Nanobody mutations against a Maricaulaceae cyclase/dehydrase

Target, a cyclase/dehydrase from Maricaulaceae (possibly a single domain): MTSEHRESLRLPYQPDELFDLVSDVRAYPKFIPLISALRVIRESVVEGVGELDAEARVQFRFVRESFTTRVLLDRPARTIKVSYLSGPFHDLANEWRFAELADGSTEVSFWIRYRFRNPVLNALMDASRSRAIRYLIERFREEAARRYTPVESGTDRLGQEA

Starting nanobody, numbered sequentially like the target: QVQLQESGGGLVQAGGSLRLSCTTSGFTGSGFPGSWFRQAPGEEREFVGRIGLYGTSKRYADSVKGRFTISRDNAKNTFYLQMNSLKTEDTAVYYCAAYDSEDSTMYWGQGTQVTVSS

Computed backbone of the complex, before any changes:
């Protein structure tokens, strides 16, 4: 049985800033403890459009696995789509969307579908899925705060000086 | 080890243009994003603009939109701030900053003075 999860949240950064953060896959081991290593095998990306193939090593409880994905980057559409190449899954797909809100902030949409070949891993992950994904998204929130200045709210959002 | 060096500051008349450069070295991570900040005497340091991972993702403070442009040349490890239609209120020390994902640290240059005379 394939498992699926959707998450949506509002972050006080511009869509292109969050697109850049999520597309910076080489940095993941530095701020996502579940990912112990990542290498980019192949990359063909021009101005945020194209694809890369990444091999990730993950550690989650007693599980140590590696998997390879294809990451499709589309900065104009503000989407990142991830498909499966090899690893411990029968099925894996993931998508990020970054939608601009009226105040200049972003609604981040996260979606994942997975089915491990090992049914024990499916049961384990299903029992903790929401916590694991919220944990992952919180790591991105923290990293965004380290990289970026929040979009400002004020009485005049069109550049009024205080 | 990580170093940022601003250059291109100076004195310019209002309405004029100036181009700042930030040359980076010693980054082991991505070096994204690259940012410009400024600080006038007696004021808090304020955000001016930012350029992202692929050089096309850009953000500007409202006070400089339409007048300032950030660009990047990754082959030279340099990013730039093109300042046009300068006003006396743009007078400040301008700082570049860049994030090193390897140690999760924002690194800063020493600053370069820009003075806009009327």
């Amino acid at each position: 049985m394939t498992s699926e999860h959707r998450e949506s949240l509002r972050l006080p950064y511009q869509p292109d800033e969050l697109f850049d953060l999520v597309s910076d896959v080489r940095a993941y081991p530095k701020f996502i403890p579940l990912i112990s290593a990542l290498r980019v095998i192949r990359e063909s990306v021009v101005e945020g459009v194209g694809e890369l193939d990444a091999e990730a090593r993950v550690q989650f409880r007693f599980v140590r696995e590696s998997f390879t994905t294809r990451v499709l980057l589309d900065r104009p559409a503000r989407t990142i789509k991830v498909s499966y190449l090899s690893g411990p899954f029968h099925d894996l797909a993931n998508e990020w969307r970054f939608a601009e809100l009226a105040d200049g902030s972003t609604e981040v949409s996260f979606w994942i579908r997975y089915r491990f070949r090992n049914p024990v891993l499916n049961a384990l992950m299903d029992a903790s899925r929401s916590r694991a994904i919220r944990y992952l998204i919180e790591r991105f929130r923290e990293e965004a705060a380290r990289r970026y200045t929040p979009v400002e709210s004020g009485t005049d959002r069109l550049g009024q000086e205080a | 080890q990580v170093q940022l060096q601003e250059s291109g500051g100076g004195l310019v008349q209002a309405g004029g243009s100036l181009r700042l450069s930030c040359t980076t070295s010693g980054f082991t991570g991505s070096g994204f994003p690259g940012s410009w900040f400024r600080q006038a005497p007696g004021e808090e340091r304020e955000f001016v603009g930012r350029i992202g991972l692929y050089g096309t993702s850009k953000r500007y403070a409202d006070s400089v939109k339409g007048r300032f442009t950030i660009s990047r040349d990754n082959a030279k490890n340099t990013f730039y701030l093109q300042m046009n239609s300068l006003k006396t209120e743009d007078t400040a020390v301008y700082y570049c900053a860049a994030y090193d994902s390897e140690d999760s640290t924002m690194y800063w240059g020493q600053g370069t003075q820009v003075t806009v005379s009327s």

All structures and outcomes here are computed predictions, not laboratory measurements.

Variant 1. The starting nanobody is the first reference. Its Y99, in CDR3, hydrogen-bonds to target E143 and rests against the helical residues E143, R146 and R147. What does Y99->F do? Prediction: The variant scores far below the reference. It cannot be placed reliably on the target, so its contacts are unknown. Phenylalanine keeps the ring but lacks the hydroxyl, which suggests that the bond to E143 matters.

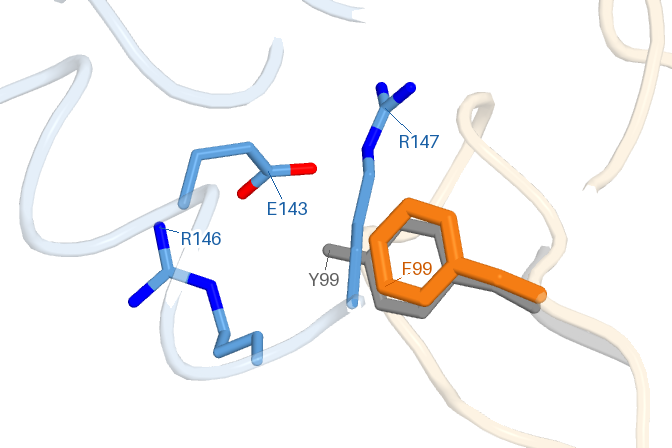
Y99->F beside target E143, R146 and R147, with the old side chain gray, the new one orange and target residues blue. The close-ups each come from a single predicted structure, whose polar contacts are dashed; some don't hold up in repeat predictions, and the text doesn't count them.

Variant 2. Binder E102, also in CDR3, lies against target K30 and forms a salt bridge with it. How does the charge reversal E102->K fare? Prediction: The mutation is expected to reduce affinity. K102 only grazes K30. Binder S30 gains a hydrogen bond to target D24 and binder S57 meets target D16, but these apparently do not make up for replacing an attraction with a like charge.

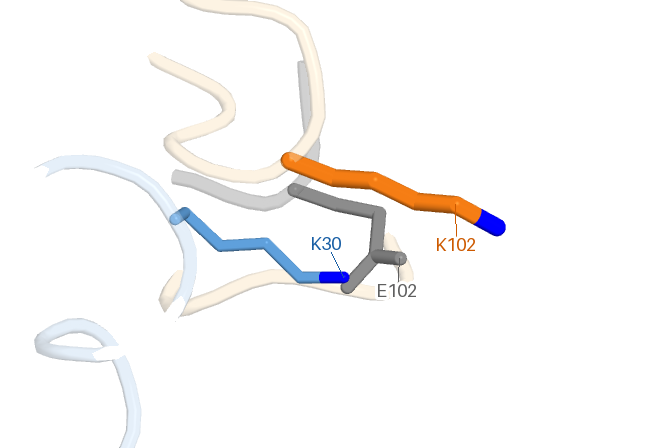
E102->K shown with target K30.

Variant 3. In CDR2, binder Y54 sits against target V45, on a strand, and the loop residues E47 and G48. What follows from Y54->F? Prediction: A large reduction in affinity is expected, and no dependable binding position emerges. The hydroxyl is the only group removed, so it seems important, although the starting contacts show no hydrogen bond to explain why.

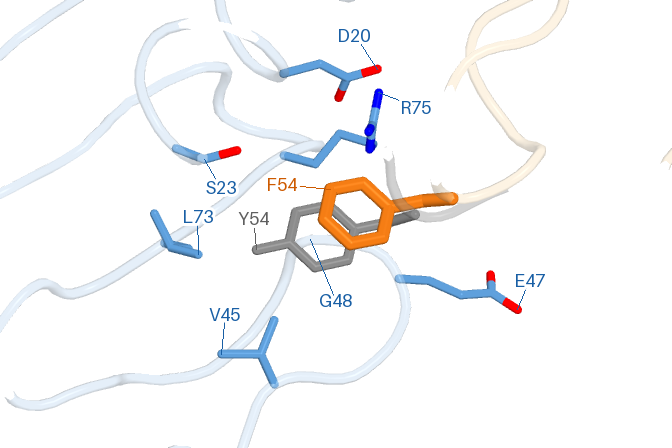
Y54->F among target residues including D20, S23, V45, E47 and G48.

Variant 4. Binder L53 in CDR2 touches target D20, S23 and D24, and its backbone hydrogen-bonds to D20. Binder Y99 contacts target E143, R146 and R147. How do L53->Q and Y99->W fare together? Prediction: The pair scores far below the reference, with the binder's placement left uncertain. Tryptophan is bulkier than tyrosine and lacks its hydroxyl, while glutamine makes a nonpolar side chain polar. Either mutation could be responsible.

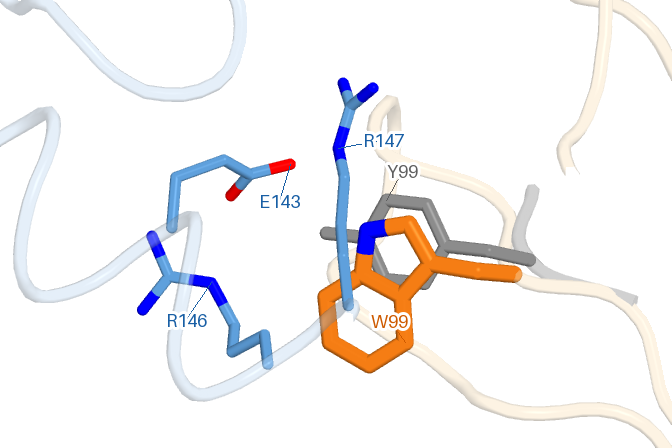
Y99->W near target E143, R146 and R147, with the variant laid onto the reference pose.

Variant 5. In the binder's CDR1, G29 has no lasting contact with the target, and F32 only brushes target R147. What is the effect of G29->F with F32->Y? Prediction: These mutations are expected to reduce affinity sharply. No reliable complex is modelled, and the sparse original contacts offer no explanation. Replacing a flexible glycine might distort the loop, but that effect cannot be separated from the added hydroxyl at position 32.

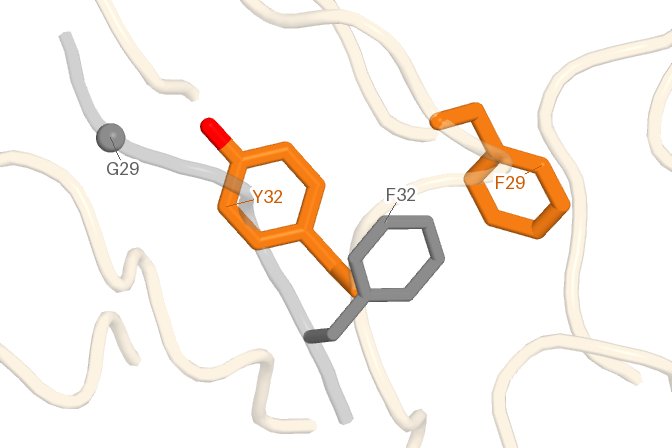
G29->F and F32->Y, with no target residue near enough to draw.

Variant 6. Binder E102 reaches target K30 to make its salt bridge. What happens with E102->D, which keeps the charge on a shorter side chain? Prediction: This variant scores below the reference. D102 hardly reaches K30, although binder S57 gains contact with target D16. As with lysine, losing the bridge without a replacement contact nearby is the likely cost, so negative charge alone seems insufficient.

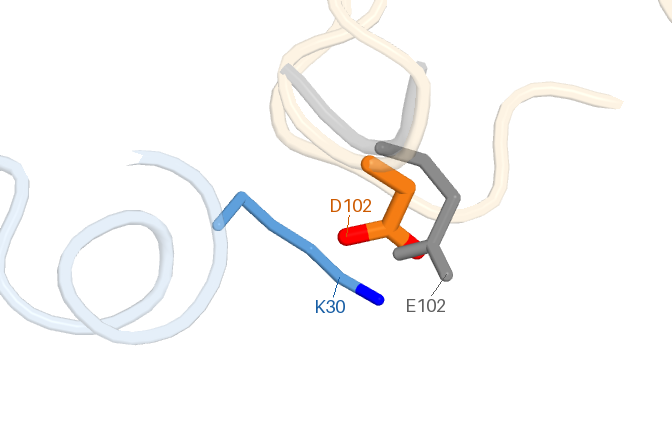
E102->D next to target K30.

Variant 7. Near the salt bridge between binder E102 and target K30, binder S104 in CDR3 makes only glancing contact with target K30, E143 and R146. What comes of combining E102->L and S104->R? Prediction: The combination is expected to enhance affinity and becomes the reference. L102 rests on target A27 and K30. R104 lies against target K30, F31 and R146, forms a salt bridge with E143, and hydrogen-bonds through its backbone to R146. In CDR2, binder Y54 trades target V45 for D20, R75 and a hydrogen bond to S23, while binder L53 leaves target D24 and binder T56 leaves target E47. Arginine's reach and its pairing with E143 plausibly outweigh the nearby positive charge of R146, though this variant alone cannot divide the credit between the mutations.

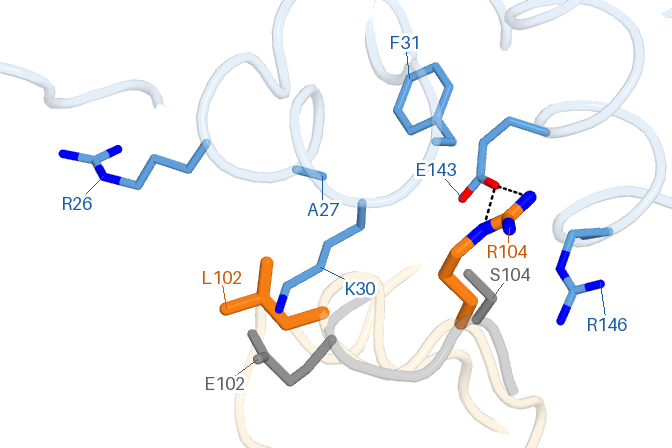
E102->L and S104->R with target R26, A27, K30, F31, E143 and R146.

Variant 8. In the new reference, binder L53 retains its packing and backbone hydrogen bond at target D20, and binder Y99 still bonds to target E143 beside R146 and R147. How do L53->Y and Y99->D compare? Prediction: Together they score far below the reference. Y53 scarcely meets D20, and D99 forms a salt bridge with R146 but brings negative charge close to E143. Binder P33, Y54 and L102 also lose interactions with target R147, S23 and K30, respectively. Repulsion and lost ring packing at position 99 may contribute, as may a poor fit at 53.

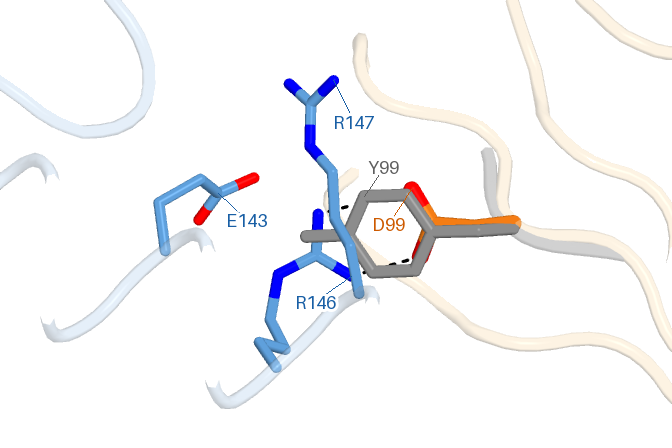
Y99->D alongside target E143, R146 and R147.

Variant 9. Binder Y99 now shares its hydrogen-bond partner, target E143, with binder R104. What does Y99->F do in this setting? Prediction: It is expected to reduce affinity. F99 stays against target R146 and R147 but loses E143. Farther away, binder L53 loses its backbone bond to target D20, and binder Y54 loses its packing on D20 and its bond to target S23. The hydroxyl at position 99 thus appears useful in both backgrounds, perhaps because it helps seat the whole binder.

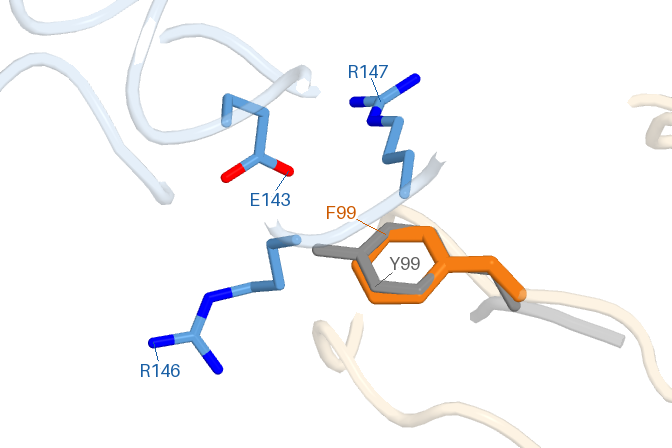
Y99->F with target E143, R146 and R147.

Variant 10. In CDR2, binder S57 touches target D16. Binder R59 lies against target Q14 and V151 and hydrogen-bonds to the backbone of T149 and P150. What results from S57->E with R59->G? Prediction: The variant scores far below the reference. The binder adopts another pose, in which E57 contacts target Y148 and forms a salt bridge with R147, while G59 makes no lasting contact. Removing the arginine probably releases the target loop, and glutamate may be unwelcome near acidic D16, but neither effect is isolated.

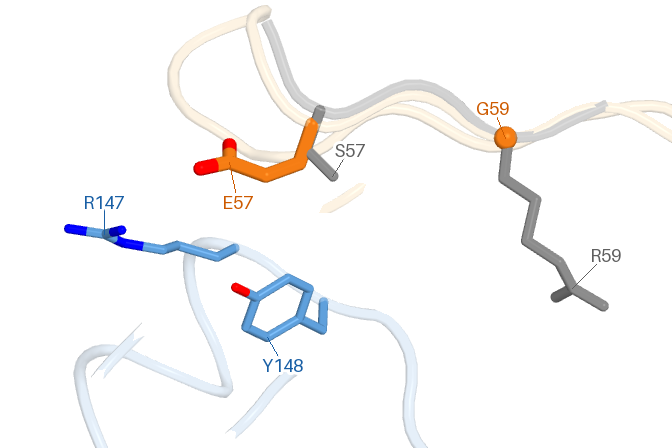
S57->E and R59->G with target R147 and Y148, the reference binder laid onto the variant's pose.

Variant 11. Binder K58 in CDR2 just brushes target Q14, and binder S101 in CDR3 hydrogen-bonds to target D24. Where do K58->H and S101->G leave the design? Prediction: It scores about level with the reference, and the mutations are not kept. H58 still brushes Q14, while G101 loses the bond and grazes target A145. Neither original side chain seems essential, though the binder also changes pose, which weakens that inference.

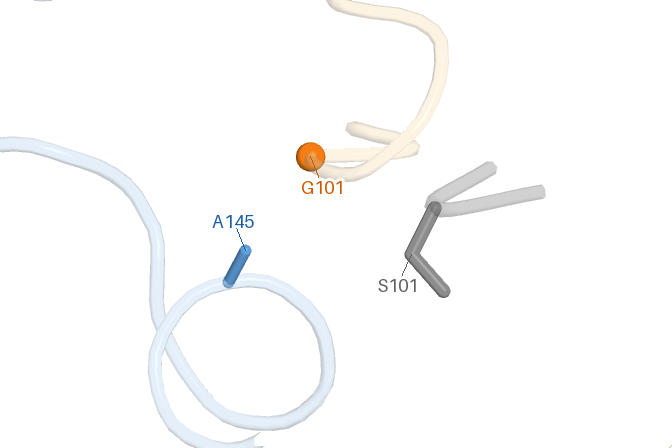
S101->G near target A145, with the reference binder laid onto the variant's pose.

Variant 12. Binder Y54 now nestles among target F19, D20, E47, G48 and R75 and hydrogen-bonds to S23. Binder Y99 remains against target E143, R146 and R147. What is expected of Y54->W with Y99->D? Prediction: The pair is expected to reduce affinity. W54 keeps a bond to S23 and contacts target F19, V45, E47, G48 and L73, while binder L53 and T56 regain target D24 and E47, respectively. D99 again pairs with R146 while sitting near the like charge of E143. Aspartate is the more plausible liability, but tryptophan's own effect is unknown.

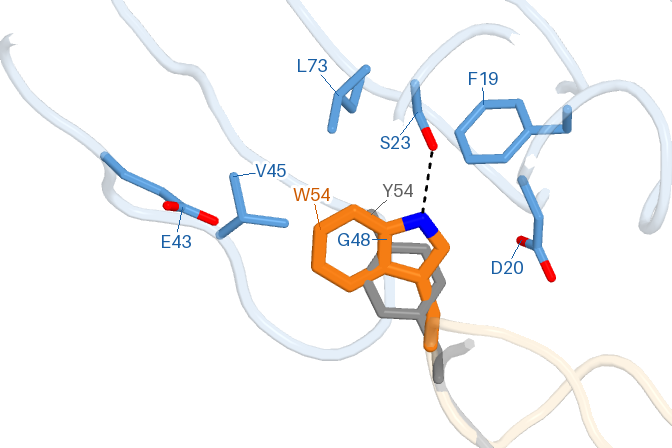
Y54->W among target F19, D20, S23, E43, V45, G48 and L73.

Variant 13. Binder S57 touches target D16, while binder R104 spans target K30, F31 and R146 and makes a salt bridge with E143. How does S57->V with R104->Y fare? Prediction: It scores far below the reference and yields no trustworthy placement. Tyrosine cannot reproduce arginine's salt bridge, which may explain the drop, although a branched, nonpolar valine beside D16 could also contribute.

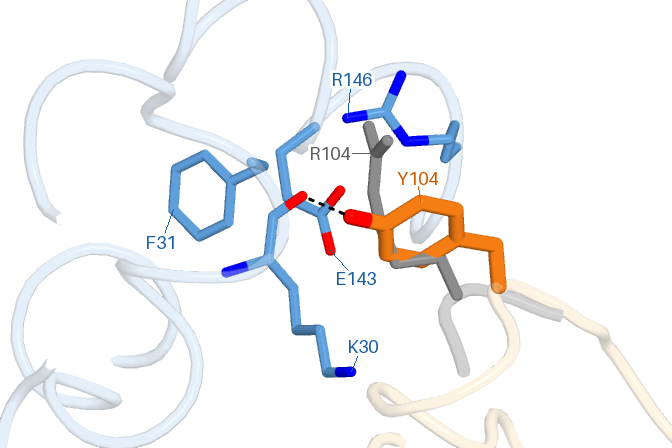
R104->Y beside target K30, F31, E143 and R146.

Variant 14. Binder G31 in CDR1 has no persistent contact with the target. What does G31->N do? Prediction: A large reduction in affinity is expected. The binder shifts to a different pose, yet N31 has no persistent contact either, so contacts at this position do not explain the result. Glycine may permit a loop shape that asparagine disfavors.

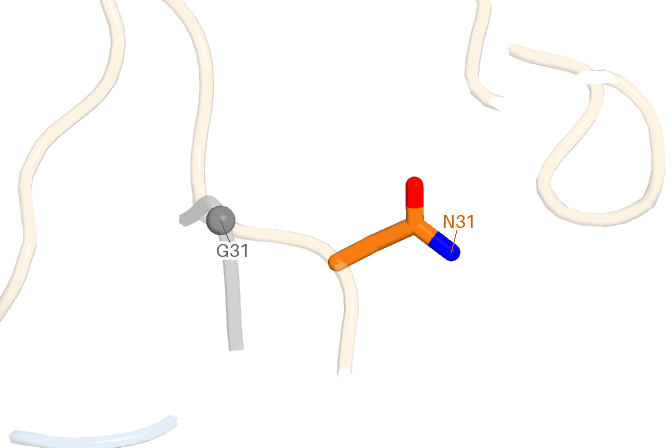
G31->N with the reference binder laid onto the variant's pose and no target residue near enough to draw.

Variant 15. Binder R50 in CDR2 forms a salt bridge with target E17 and leans on Y148, while binder L53 engages target D20. What happens with R50->Q and L53->H? Prediction: The result scores far below the reference. In a changed pose, Q50 hydrogen-bonds to target T149 and the backbone of R147, and H53 lies against target R146 with a backbone-to-backbone hydrogen bond. These bonds seem a poor exchange for the original seating of CDR2 at E17 and D20. Either mutation might drive the move.

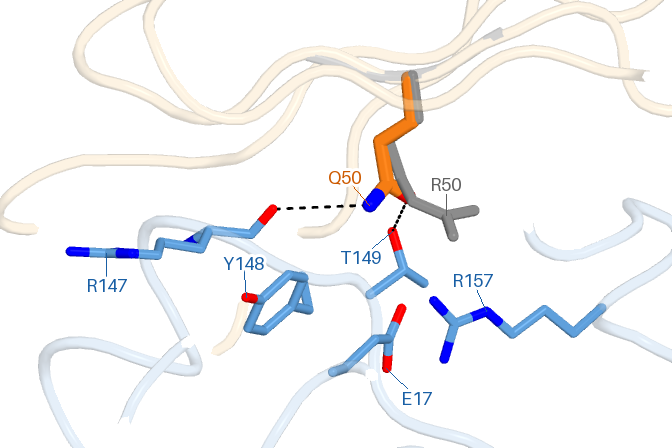
R50->Q with target E17, R147, Y148, T149 and R157, the reference binder laid onto the variant's pose.

Variant 16. Binder R50 still pairs with target E17 and touches Y148. What is the effect of R50->M alone? Prediction: The variant scores above the reference and replaces it. M50 packs against both E17 and Y148, and binder framework residue F47 gains contact with target T149. A flexible, nonpolar side chain may fit beside the Y148 ring well enough to outweigh the lost salt bridge, particularly as binder R59 pairs with E17 in this design.

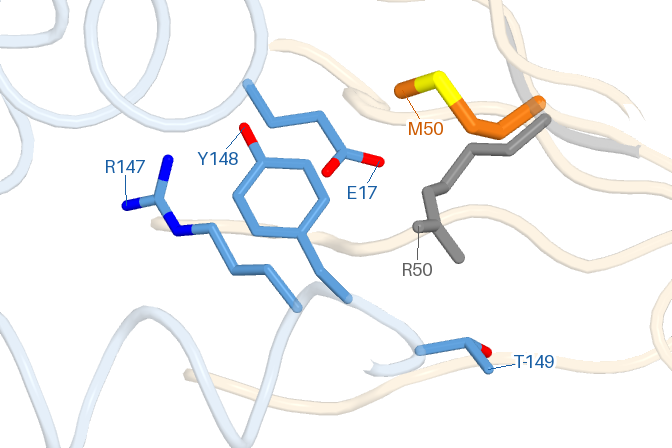
R50->M beside target E17, R147, Y148 and T149.

Variant 17. Binder R59 contacts target Q14 and V151, forms a salt bridge with E17 and hydrogen-bonds to the backbone of T149. How does R59->W compare? Prediction: It is expected to reduce affinity greatly, and the binder has no reliable position. Tryptophan's rigid, uncharged ring probably cannot reproduce arginine's combination of reach, charge and hydrogen bonding.

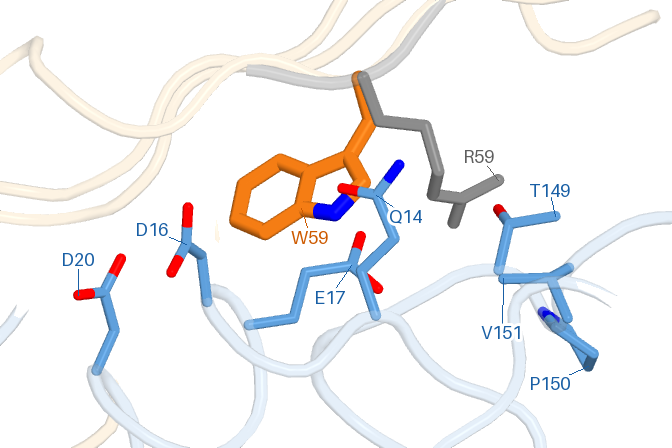
R59->W near target residues including Q14, E17, T149 and V151, with the variant laid onto the reference pose.

Variant 18. Binder L102 rests on the helical target residues A27 and K30. What follows from L102->A? Prediction: Affinity is expected to stay about the same, and the reference keeps leucine. A102 only skims K30. Binder S30 replaces binder S101 in hydrogen-bonding to target D24, and binder Y54 regains target V45. Leucine's packing seems dispensable here, which points indirectly to R104 as the main contributor in variant 7.

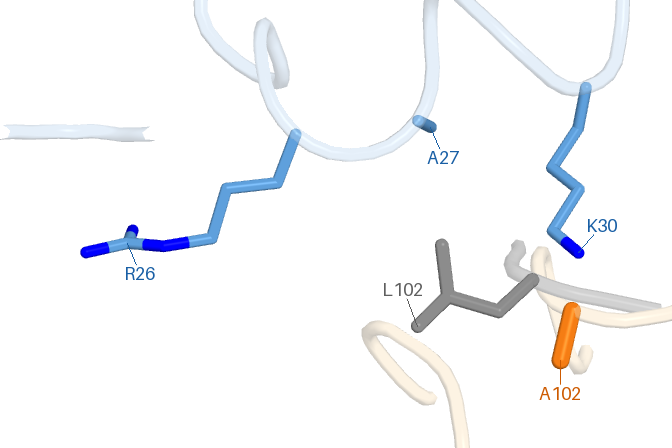
L102->A with target R26, A27 and K30.

The best design overall is variant 16, which carries R50->M, E102->L and S104->R. It scores far above the starting nanobody, and its interface is predicted with confidence.

Final sequence: QVQLQESGGGLVQAGGSLRLSCTTSGFTGSGFPGSWFRQAPGEEREFVGMIGLYGTSKRYADSVKGRFTISRDNAKNTFYLQMNSLKTEDTAVYYCAAYDSLDRTMYWGQGTQVTVSS

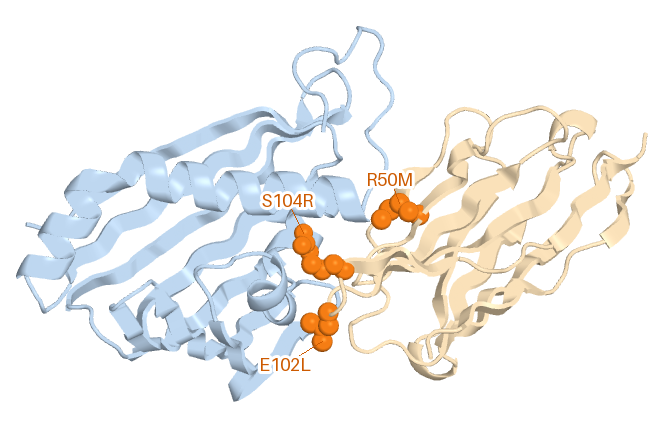
The final complex, with the target pale blue, the binder pale orange and the side chains from R50->M, E102->L and S104->R as orange spheres.

The predictions favor a binder that holds this target through both CDR2 and CDR3. In CDR3, they favor tyrosine at 99, with its hydroxyl on target E143 and its ring against R146 and R147. They also appear to favor arginine at 104, reaching from target K30 and F31 to E143, although it is never changed alone. With R104 present, leucine and alanine serve about equally at 102. Without it, glutamate is preferred to aspartate or lysine.

In CDR2, the predictions favor methionine at 50 against target E17 and Y148, tyrosine over phenylalanine at 54 near target S23, and arginine at 59 to link target E17 with the T149 backbone. Leucine at 53, beside target D20, is the cautious choice, since its replacements appear only in pairs that score far lower. The predictions argue against removing the hydroxyl from binder Y54 or Y99, putting an acid at 99 beside target E143, or replacing binder R59. They also counsel against enlarging the CDR1 glycines, most clearly G31, even though these make no steady contact with the target.